# Designing an antibody Fv against ferredoxin

The target is ferredoxin from Actinomycetes: MKIVVDQEKCQNHGLCAISAPANFALDTDGKLQYHESFNEENIDDIEDAVDSCPLQAITLSRDAA

The starting Fv, numbered sequentially along each chain: VH: QVQLVQSGAEVKKPGSSVKVSCKASGGSLYAGPLSWVRQAPGQGLEWMGWIISISGLTNYAQKFQGRVIITADESSNTAYMELNSLKSEDTAVYYCAKEKLVGVEEWEQYKNELEIIWGQGTMVTVSS VL: DIVLTQTPLSLPVSLGDQASISCRSSQSRVRSRRSRHIHWYLQKPGQSPKLLIYKHMYRVSGVPDRFSGSGSGTDFTLKISRVEAEDLGVYFCSQRDHSHRITFGAGTKLELK

Backbone model:
Amino acid sequence: MKIVVDQEKCQNHGLCAISAPANFALDTDGKLQYHESFNEENIDDIEDAVDSCPLQAITLSRDAA
Amino acid sequence: QVQLVQSGAEVKKPGSSVKVSCKASGGSLYAGPLSWVRQAPGQGLEWMGWIISISGLTNYAQKFQGRVIITADESSNTAYMELNSLKSEDTAVYYCAKEKLVGVEEWEQYKNELEIIWGQGTMVTVSS
Amino acid sequence: DIVLTQTPLSLPVSLGDQASISCRSSQSRVRSRRSRHIHWYLQKPGQSPKLLIYKHMYRVSGVPDRFSGSGSGTDFTLKISRVEAEDLGVYFCSQRDHSHRITFGAGTKLELK
């Protein structure tokens, strides 16, 4: 499972970094950076980020081969 | 280090409005919500709403919907809370508060501790 | 909206006592969420609130280990194993919902007998 961010929908709101700080961060220009891979111990935080994104820009998808 | 400095105490008459400012230094208000929270004398904390400065997106507590307006000015790095139609029960200390977002450098470390920055509070007194 | 119920509202103690403060979330109509982020704050007289415990169990750096948080589901507890004078004040729990709206409990005043 990997995290996928739709960059066209993303407005760098920062709410995902509140929900899942291990996988989402903002750079000094305020742009969203994220790890596609995640530790299973963080899954609850990542699901919170997916569910609580106001533009639904974040999804979990199966690994691409 | 982000710091939030609020405008000074105000005394208002019923029916008027107040606008409290919250200026950030050591960091930008740009992304992530900045909340306004009030506390009447001897009472608990009451969340009023937040704004995300980059987009202007707001979210207000139902109790304050229609009376509160939260805005931000990115050029001055300042957020504002305006409360209209003041009543004596609006007498309170008004706080701004912001969760510090994880930066990329901190993100690369294994520490991801939550940090919340509070302003010093602004006393607003509404008296007839 | 989520309602947080704190008990007790006033907790008189002697120094050295163990203190226990409860926070219960209403849970109403939250089906899609798997976690709840209960945070604990201490507010001393004349000061802004200060975060002690986040995500119901993690201490902020610098918070003494006599503070511990626990709980699951809708019921959460803050414990102080041996109360010291610097621990006196009002404790608040808070919760953020899936829309990032925030609710506070009414507070628990920890005070000397």
């Amino acid at each position: 499972m990997k995290i996928v961010v739709d960059q066209e929908k993303c407005q760098n709101h920062g709410l995902c970094a509140i929900s899942a700080p291990a996988n989402f961060a903002l750079d000094t220009d305020g742009k969203l950076q994220y790890h596609e891979s995640f530790n299973e111990e963080n899954i609850d935080d990542i699901e919170d980020a997916v569910d609580s994104c106001p533009l639904q820009a974040i999804t979990l998808s199966r690994d691409a081969a | 280090q982000v710091q939030l400095v609020q405008s000074g105490a105000e005394v208002k008459k019923p029916g008027s409005s107040v606008k409290v400012s919250c200026k950030a230094s050591g960091g930008s208000l740009y992304a992530g919500p900045l909340s306004w929270v009030r506390q009447a004398p001897g009472q608990g904390l009451e969340w009023m709403g937040w704004i995300i400065s980059i987009s202007g997106l707001t979210n207000y507590a139902q109790k304050f919907q229609g009376r509160v307006i939260i805005t931000a000015d990115e050029s001055s790095n300042t957020a504002y809370m305006e409360l209209n139609s003041l009543k004596s029960e609006d007498t309170a200390v008004y706080y701004c508060a912001k969760e510090k977002l994880v930066g990329v450098e901190e993100w690369e470390q294994y520490k991801n501790e939550l940090e919340i920055i509070w302003g010093q509070g602004t006393m607003v007194t509404v008296s007839s | 909206d989520i309602v947080l119920t704190q008990t007790p509202l006033s907790l008189p103690v002697s120094l050295g006592d163990q203190a226990s403060i409860s926070c219960r979330s209403s849970q109403s109509r939250v089906r899609s969420r798997r976690s709840r982020h209960i945070h604990w704050y201490l507010q001393k007289p004349g000061q802004s609130p200060k975060l002690l415990i986040y995500k119901h169990m993690y201490r902020v750096s610098g918070v003494p280990d006599r503070f511990s948080g626990s709980g699951s589901g809708t019921d959460f507890t803050l414990k102080i194993s041996r109360v010291e004078a610097e621990d006196l004040g009002v404790y608040f729990c808070s919760q953020r919902d899936h829309s990032h709206r925030i609710t506070f409990g009414a507070g628990t005043k920890l005070e000397l007998k």

All structures and binding effects here are predicted from modelled interfaces, not measured.

## Design 1

Heavy-chain Ile52 touches target His13 and Leu15, heavy-chain Trp107 covers target Ala22–Ala25 and Gln33–His35, and light-chain His100 hydrogen-bonds to target Ser52. Does heavy-chain I52E + W107H + light-chain H100F leave the target more firmly bound than the starting design does?

No, less firmly by prediction. The model cannot place this variant reliably, so its contacts are unknown. Shrinking the broad tryptophan ring is one plausible cause.

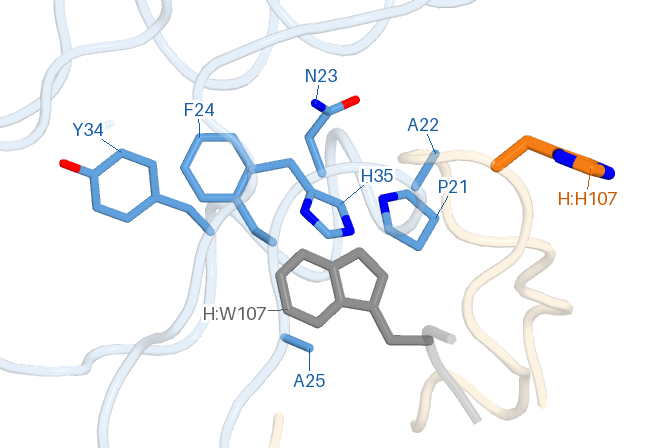
Heavy-chain W107H, laid onto the earlier pose near target Pro21–Ala25, with the old side chain gray, the new orange and the target blue. Here and below, any dashes link polar atoms that lie close in one sampled model; the discussion ignores those that don't recur across predictions.

## Design 2

Heavy-chain Val102 and Asn112 touch target Pro21, with Val102 also bonding backbone to backbone with target Leu26; light-chain Arg33 has no lasting partner. Does heavy-chain V102N + N112H + light-chain R33K bind more tightly than the current lead, still the starting design?

No, about as tightly in the model. Asn102 loses the backbone bond, His112 adds target Ala22, and Lys33 grazes target Asp44. These changes may cancel.

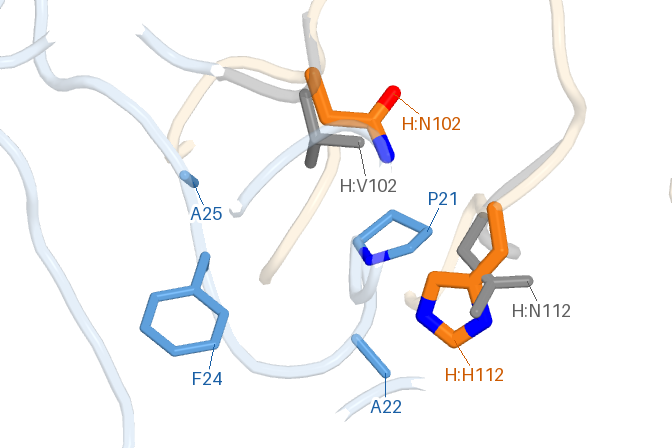
Heavy-chain V102N + N112H near target Pro21 and Ala22.

## Design 3

Light-chain Arg34 touches target Asp44, while light-chain His37 brushes target Asp48 and Arg96 salt-bridges to it. Does light-chain R34G + H37R + R96Y tighten or loosen the modelled complex?

Neither, appreciably. The pose shifts and Gly34 loses contact. Arg37 takes over the salt bridge while Tyr96 hydrogen-bonds to the same aspartate, so one positive charge may simply replace another.

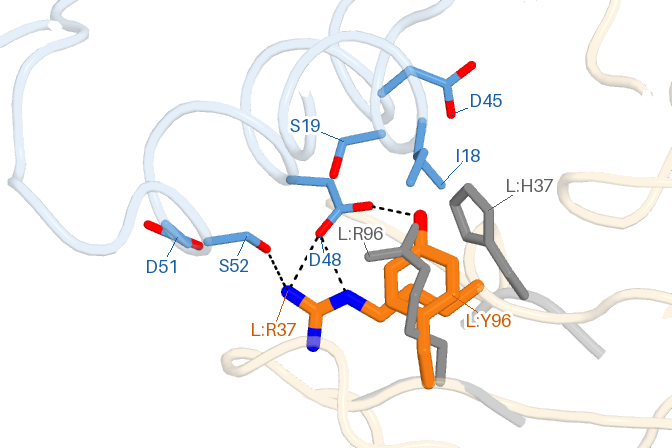
Light-chain R96Y + H37R near target Asp48.

## Design 4

Heavy-chain Ala31 skims target Asn12, His13 and Leu26, Leu101 rests against target Ile18 and Leu26, and Trp107 covers its broad patch. Is the target held more firmly with heavy-chain A31H + L101D + W107I?

No, less firmly by prediction, and no dependable pose emerges. Putting a charge against hydrophobic residues and removing the large ring could both hurt.

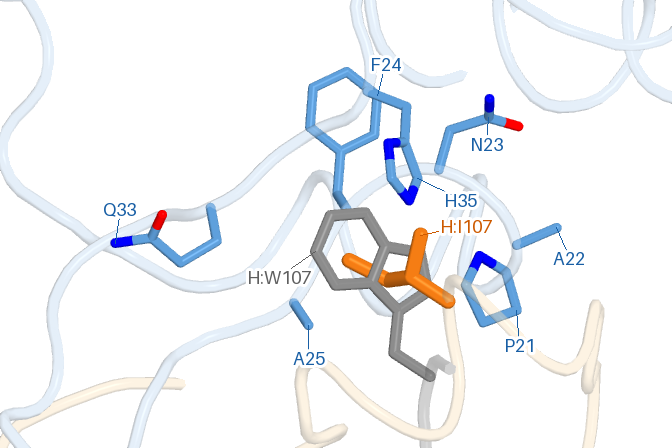
Heavy-chain W107I near target Pro21–Ala25, Gln33 and His35.

## Design 5

Heavy-chain Val102 meets target Pro21 and Leu26, heavy-chain Val104 meets target Asp27 and Gln33, and light-chain Ser35 meets target Asp44. Does heavy-chain V102A + V104L + light-chain S35N bind more tightly than the current lead?

No, predicted binding is about equal. Leu104 keeps the same partners, Ala102 makes only faint contact, and Asn35 disengages. The lost contacts apparently contribute little.

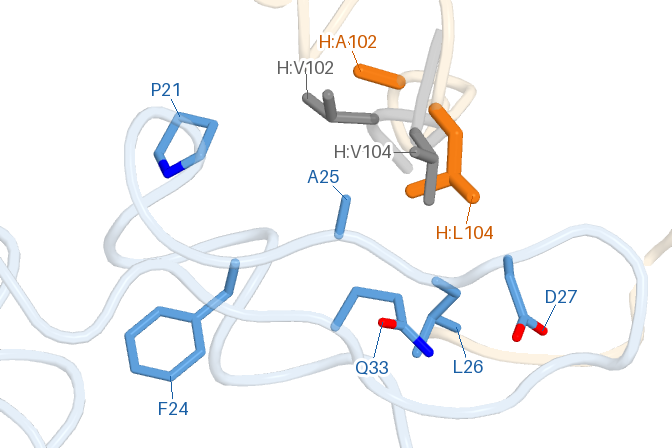
Heavy-chain V104L + V102A near target Pro21, Leu26, Asp27 and Gln33.

## Design 6

Heavy-chain Tyr30 touches target Gly30, Gly32 makes a backbone bond with target His13, and Glu99 touches target Ile18. Does heavy-chain Y30S + G32N + E99Q tighten or loosen the modelled complex?

It stays about the same. Ser30 and Asn32 make only light contact, and Gln99 retains target Ile18. Heavy-chain Ala31 gains a backbone bond to target Gly14, perhaps offsetting lost hydrogen bonds.

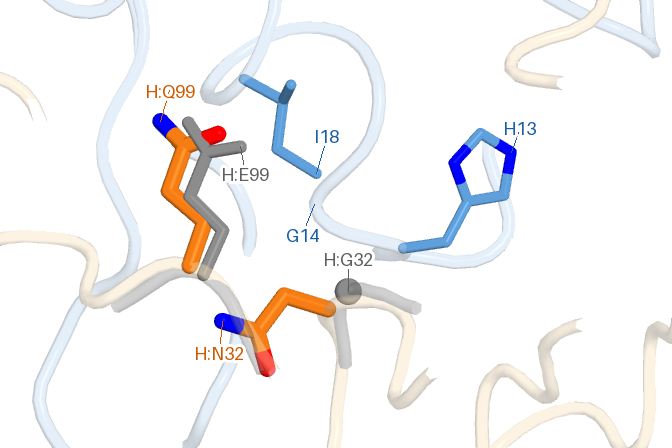
Heavy-chain E99Q + G32N near target His13, Gly14 and Ile18.

## Design 7

Heavy-chain Ala31 only brushes the target, heavy-chain Val104 touches target Asp27 and Gln33, and light-chain Arg33 is unengaged. Does heavy-chain A31Y + V104A + light-chain R33Y hold the target more firmly?

Yes, more firmly by prediction, and this becomes the current lead. In a shifted pose, Tyr31 lies against target Leu26 and Ala104 bonds to that leucine's backbone. Tyr33 spans target Asp44, Glu47, Asp48 and Asp51, hydrogen-bonding to the last. The added aromatic surface probably helps, though no edit is tested alone.

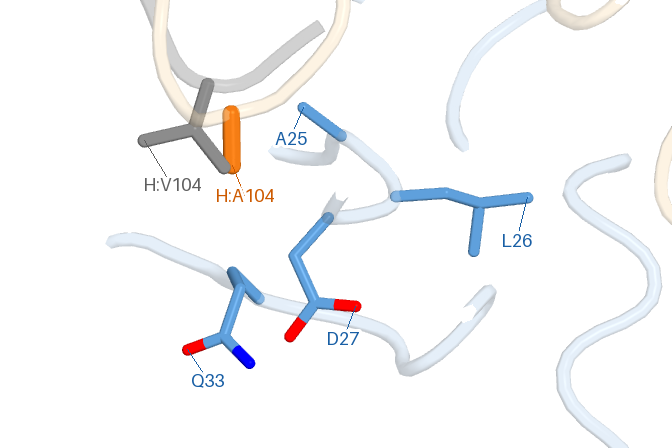
Heavy-chain V104A near target Ala25–Asp27 and Gln33.

## Design 8

Heavy-chain Leu57 touches target His13 and Leu15, heavy-chain Val102 now only skims target Ala25, and light-chain His98 skims target Ser52. Does heavy-chain L57N + V102Q + light-chain H98S bind more tightly than the current lead?

No, about as tightly in the model. Asn57 trades packing for a hydrogen bond to target His13, perhaps an even exchange. The other two remain marginal.

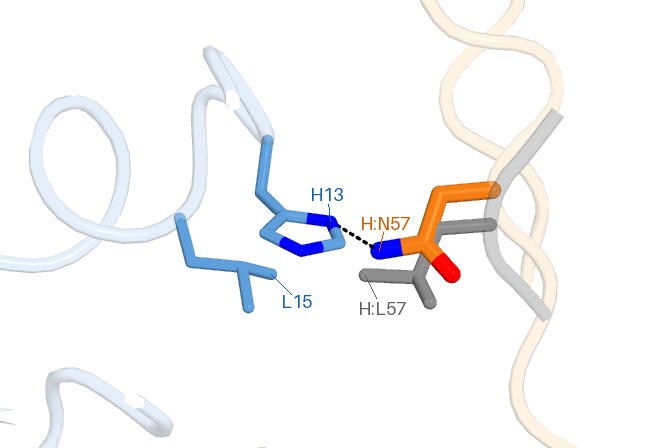
Heavy-chain L57N near target His13 and Leu15.

## Design 9

Heavy-chain Tyr31 and Ala104 engage target Leu26, and light-chain His37 hydrogen-bonds to target Asp48. Does heavy-chain Y31H + A104R + light-chain H37N tighten or loosen the modelled complex?

Neither, to any real degree. The pose shifts and Arg104 disengages, but His31 keeps target Leu26 and Asn37 keeps the hydrogen bond. Regained contacts with target His13 and Leu15 may compensate.

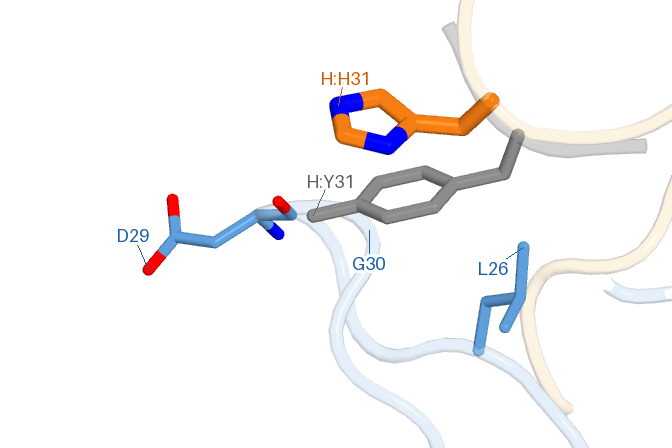
Heavy-chain Y31H near target Leu26 and Gly30, with the old binder laid onto the new pose.

## Design 10

Heavy-chain Ser55 touches target His13, light-chain His37 bonds to target Asp48, and light-chain His98 grazes target Ser52. Is the target held more firmly with heavy-chain S55N + light-chain H37R + H98S?

Yes, predicted binding is firmer, making this the current lead. Asn55 bonds to the backbone of target Asn12 and His13. Arg37 salt-bridges to target Asp48 and Asp51, and Ser98 hydrogen-bonds to the latter, while light-chain Arg31 loses its bridge there. Unlike in design 3, Arg37 joins light-chain Arg96, and the extra positive charge probably suits this acidic helix.

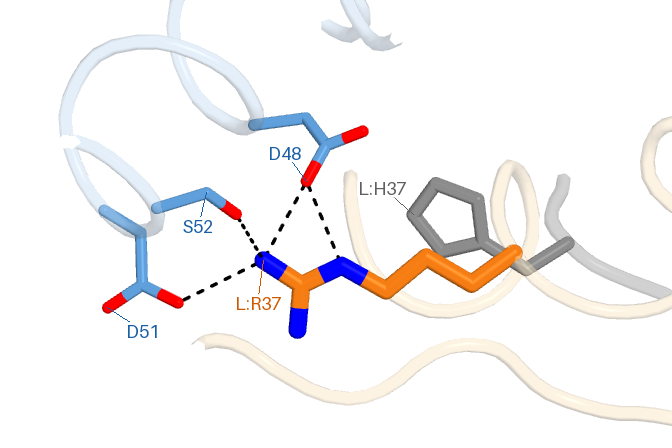
Light-chain H37R near target Asp48, Asp51 and Ser52.

## Design 11

Heavy-chain Tyr31 touches target Leu26, heavy-chain Tyr110 touches target Pro21 and Ala22, and light-chain Ser98 bonds to target Asp51. Does heavy-chain Y31H + Y110F + light-chain S98Y bind more tightly than the current lead?

No, far less tightly by prediction. The pose shifts: His31 moves to target Gly30, Phe110 moves to target His35, and Tyr98 loses contact. Design 9 tolerates Y31H, so suspicion falls on the other edits or the combination.

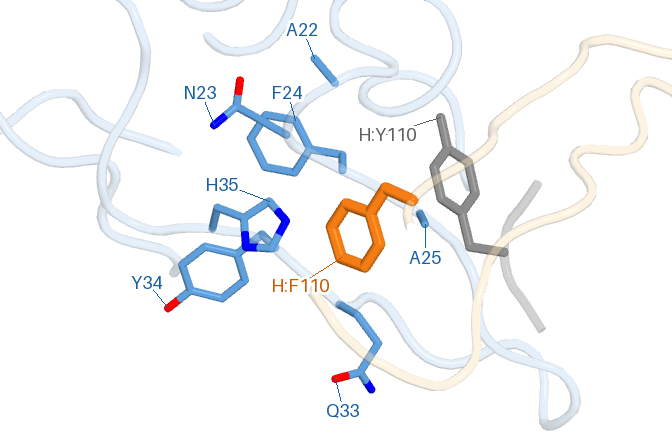
Heavy-chain Y110F near target Ala22 and His35, with the old binder laid onto the new pose.

## Design 12

Heavy-chain Leu57 touches target His13 and Leu15, Leu101 touches target Ala17 and Ile18, and Gly103 skims target Ala25 and Leu26. Does heavy-chain L57N + L101V + G103M tighten or loosen the modelled complex?

It tightens the complex and becomes the current lead. Val101 meets target Ile18 and Leu26, Met103 lies along target Leu26 and Asp27, and heavy-chain Tyr31 gains a bond to target Thr28's backbone. Asn57 only grazes target Gln11, so fuller hydrophobic packing is the likelier explanation.

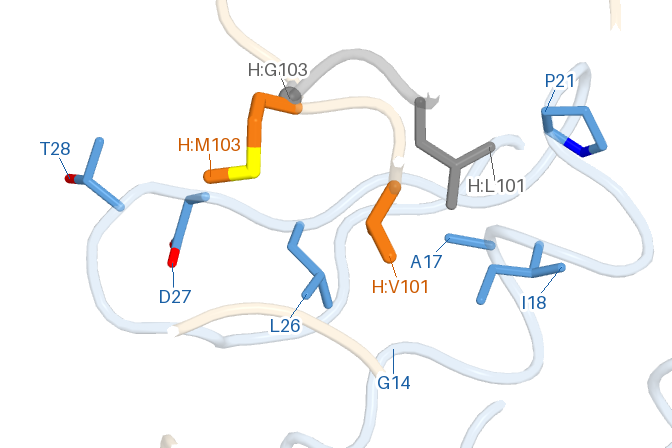
Heavy-chain L101V + G103M near target Ile18, Leu26 and Asp27.

## Design 13

Heavy-chain Tyr31 bonds to target Thr28, light-chain Arg37 bridges target Asp48 and Asp51, and light-chain Ser98 touches target Ser52. Does heavy-chain Y31W + light-chain R37K + S98V hold the target more firmly?

No, far less firmly in the model. Trp31 moves toward target Ala17 and Ile18, Lys37 bridges target Asp45 and Asp48, and Val98 touches target Asp51 and Ser52. Contacts remain plentiful and do not readily explain the drop, though heavy-chain Val101 loses target Leu26.

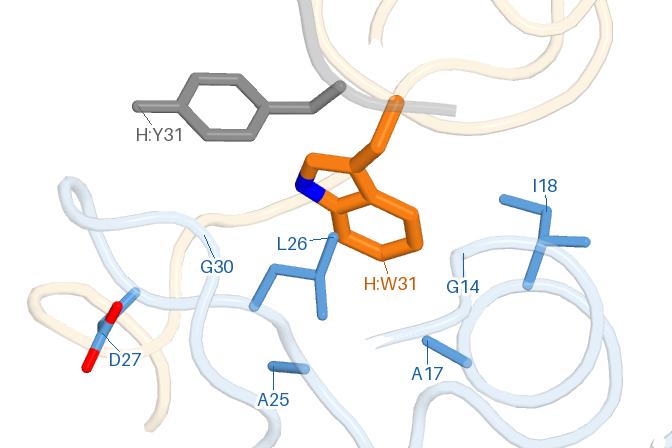
Heavy-chain Y31W near target Ala17, Ile18, Ala25 and Leu26.

## Design 14

Heavy-chain Ile52 touches target His13 and Leu15, light-chain Arg36 salt-bridges to target Asp45, and light-chain Ser98 touches target Ser52. Does heavy-chain I52P + light-chain R36N + S98A bind more tightly than the current lead?

No, predicted binding is far weaker. The pose shifts and all three new residues make only glancing contact. Losing hydrophobic packing and a salt bridge together probably costs heavily.

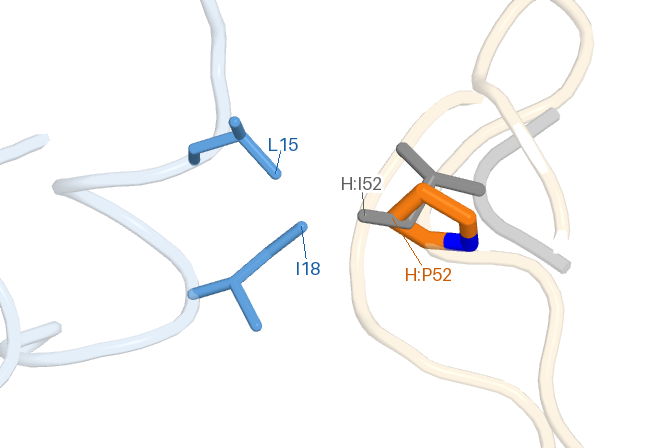
Heavy-chain I52P near target Leu15 and Ile18, with the old binder laid onto the new pose.

## Design 15

Heavy-chain Glu99 touches target Ile18, light-chain Ser32 hydrogen-bonds to target Asp44, and light-chain Arg37 bridges target Asp48 and Asp51. Does heavy-chain E99G + light-chain S32G + R37E tighten or loosen the modelled complex?

It loosens it greatly. Both glycines lose contact, and Glu37 puts negative charge beside target Asp48, probably turning attraction into repulsion.

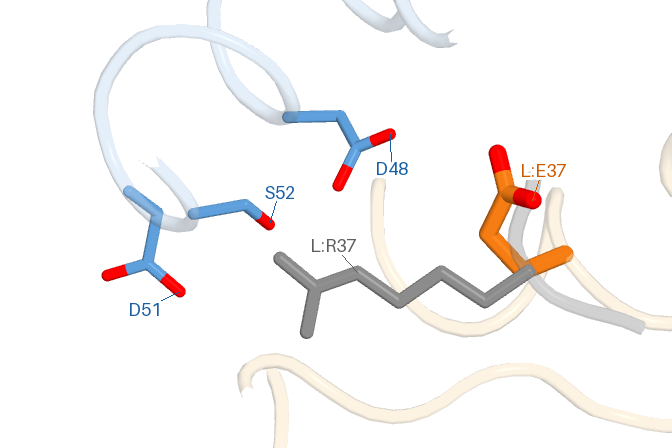
Light-chain R37E near target Asp48, Asp51 and Ser52.

## Design 16

Heavy-chain Val102 engages target Pro21, Ala25 and Leu26, light-chain Arg96 salt-bridges to target Asp48, and light-chain Ser98 touches target Ser52. Is the target held more firmly with heavy-chain V102I + light-chain R96H + S98L?

No, far less firmly by prediction. Ile102 preserves its contacts, but His96 loses the salt bridge. Leu98 lies against target Asp51, which light-chain Arg37 no longer bridges. Weaker charge pairing is the likely cause.

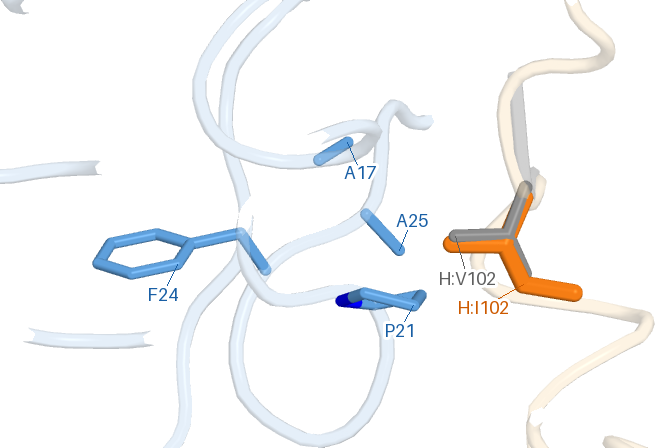
Heavy-chain V102I near target Pro21 and Ala25.

## What the target wants

Design 12 is the best overall, carrying heavy-chain A31Y + S55N + L57N + L101V + G103M + V104A and light-chain R33Y + H37R + H98S. It is predicted to bind far better than the start, with moderate confidence in its interface.

Its sequence: VH: QVQLVQSGAEVKKPGSSVKVSCKASGGSLYYGPLSWVRQAPGQGLEWMGWIISINGNTNYAQKFQGRVIITADESSNTAYMELNSLKSEDTAVYYCAKEKVVMAEEWEQYKNELEIIWGQGTMVTVSS VL: DIVLTQTPLSLPVSLGDQASISCRSSQSRVRSYRSRRIHWYLQKPGQSPKLLIYKHMYRVSGVPDRFSGSGSGTDFTLKISRVEAEDLGVYFCSQRDSSHRITFGAGTKLELK

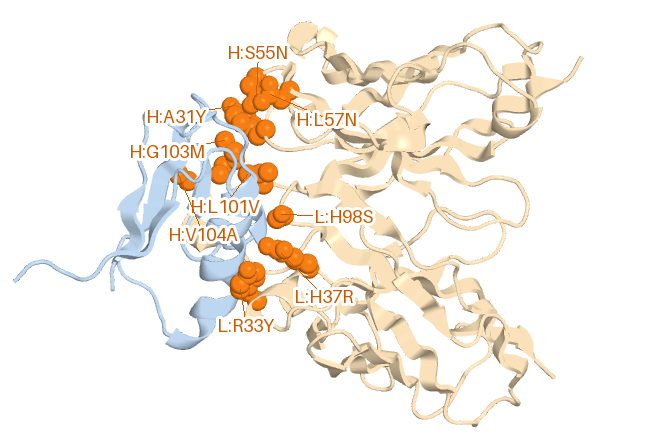
The final complex, with the target pale blue, the binder pale orange and side chains that differ from the start as orange spheres.

Because every design combines edits, single-position preferences are inferences. The predictions favor hydrophobic heavy-chain residues against target Leu15, Ile18 and Leu26: Ile52, Val101 and Met103, supported by Tyr31. They favor heavy-chain Trp107's broad ring across target Ala22–Ala25 and Gln33–His35, and backbone hydrogen bonds from heavy-chain Asn55 and Ala104. Heavy-chain position 102 appears more tolerant.

Along the target's acidic helix, from Asp44 to Ser52, the predictions favor arginines at light-chain 36, 37 and 96, tyrosine at 33 and a small polar serine at 98. They disfavor negative charge facing that helix, fewer salt bridges to it, charge in the hydrophobic patch and a smaller side chain at heavy-chain 107.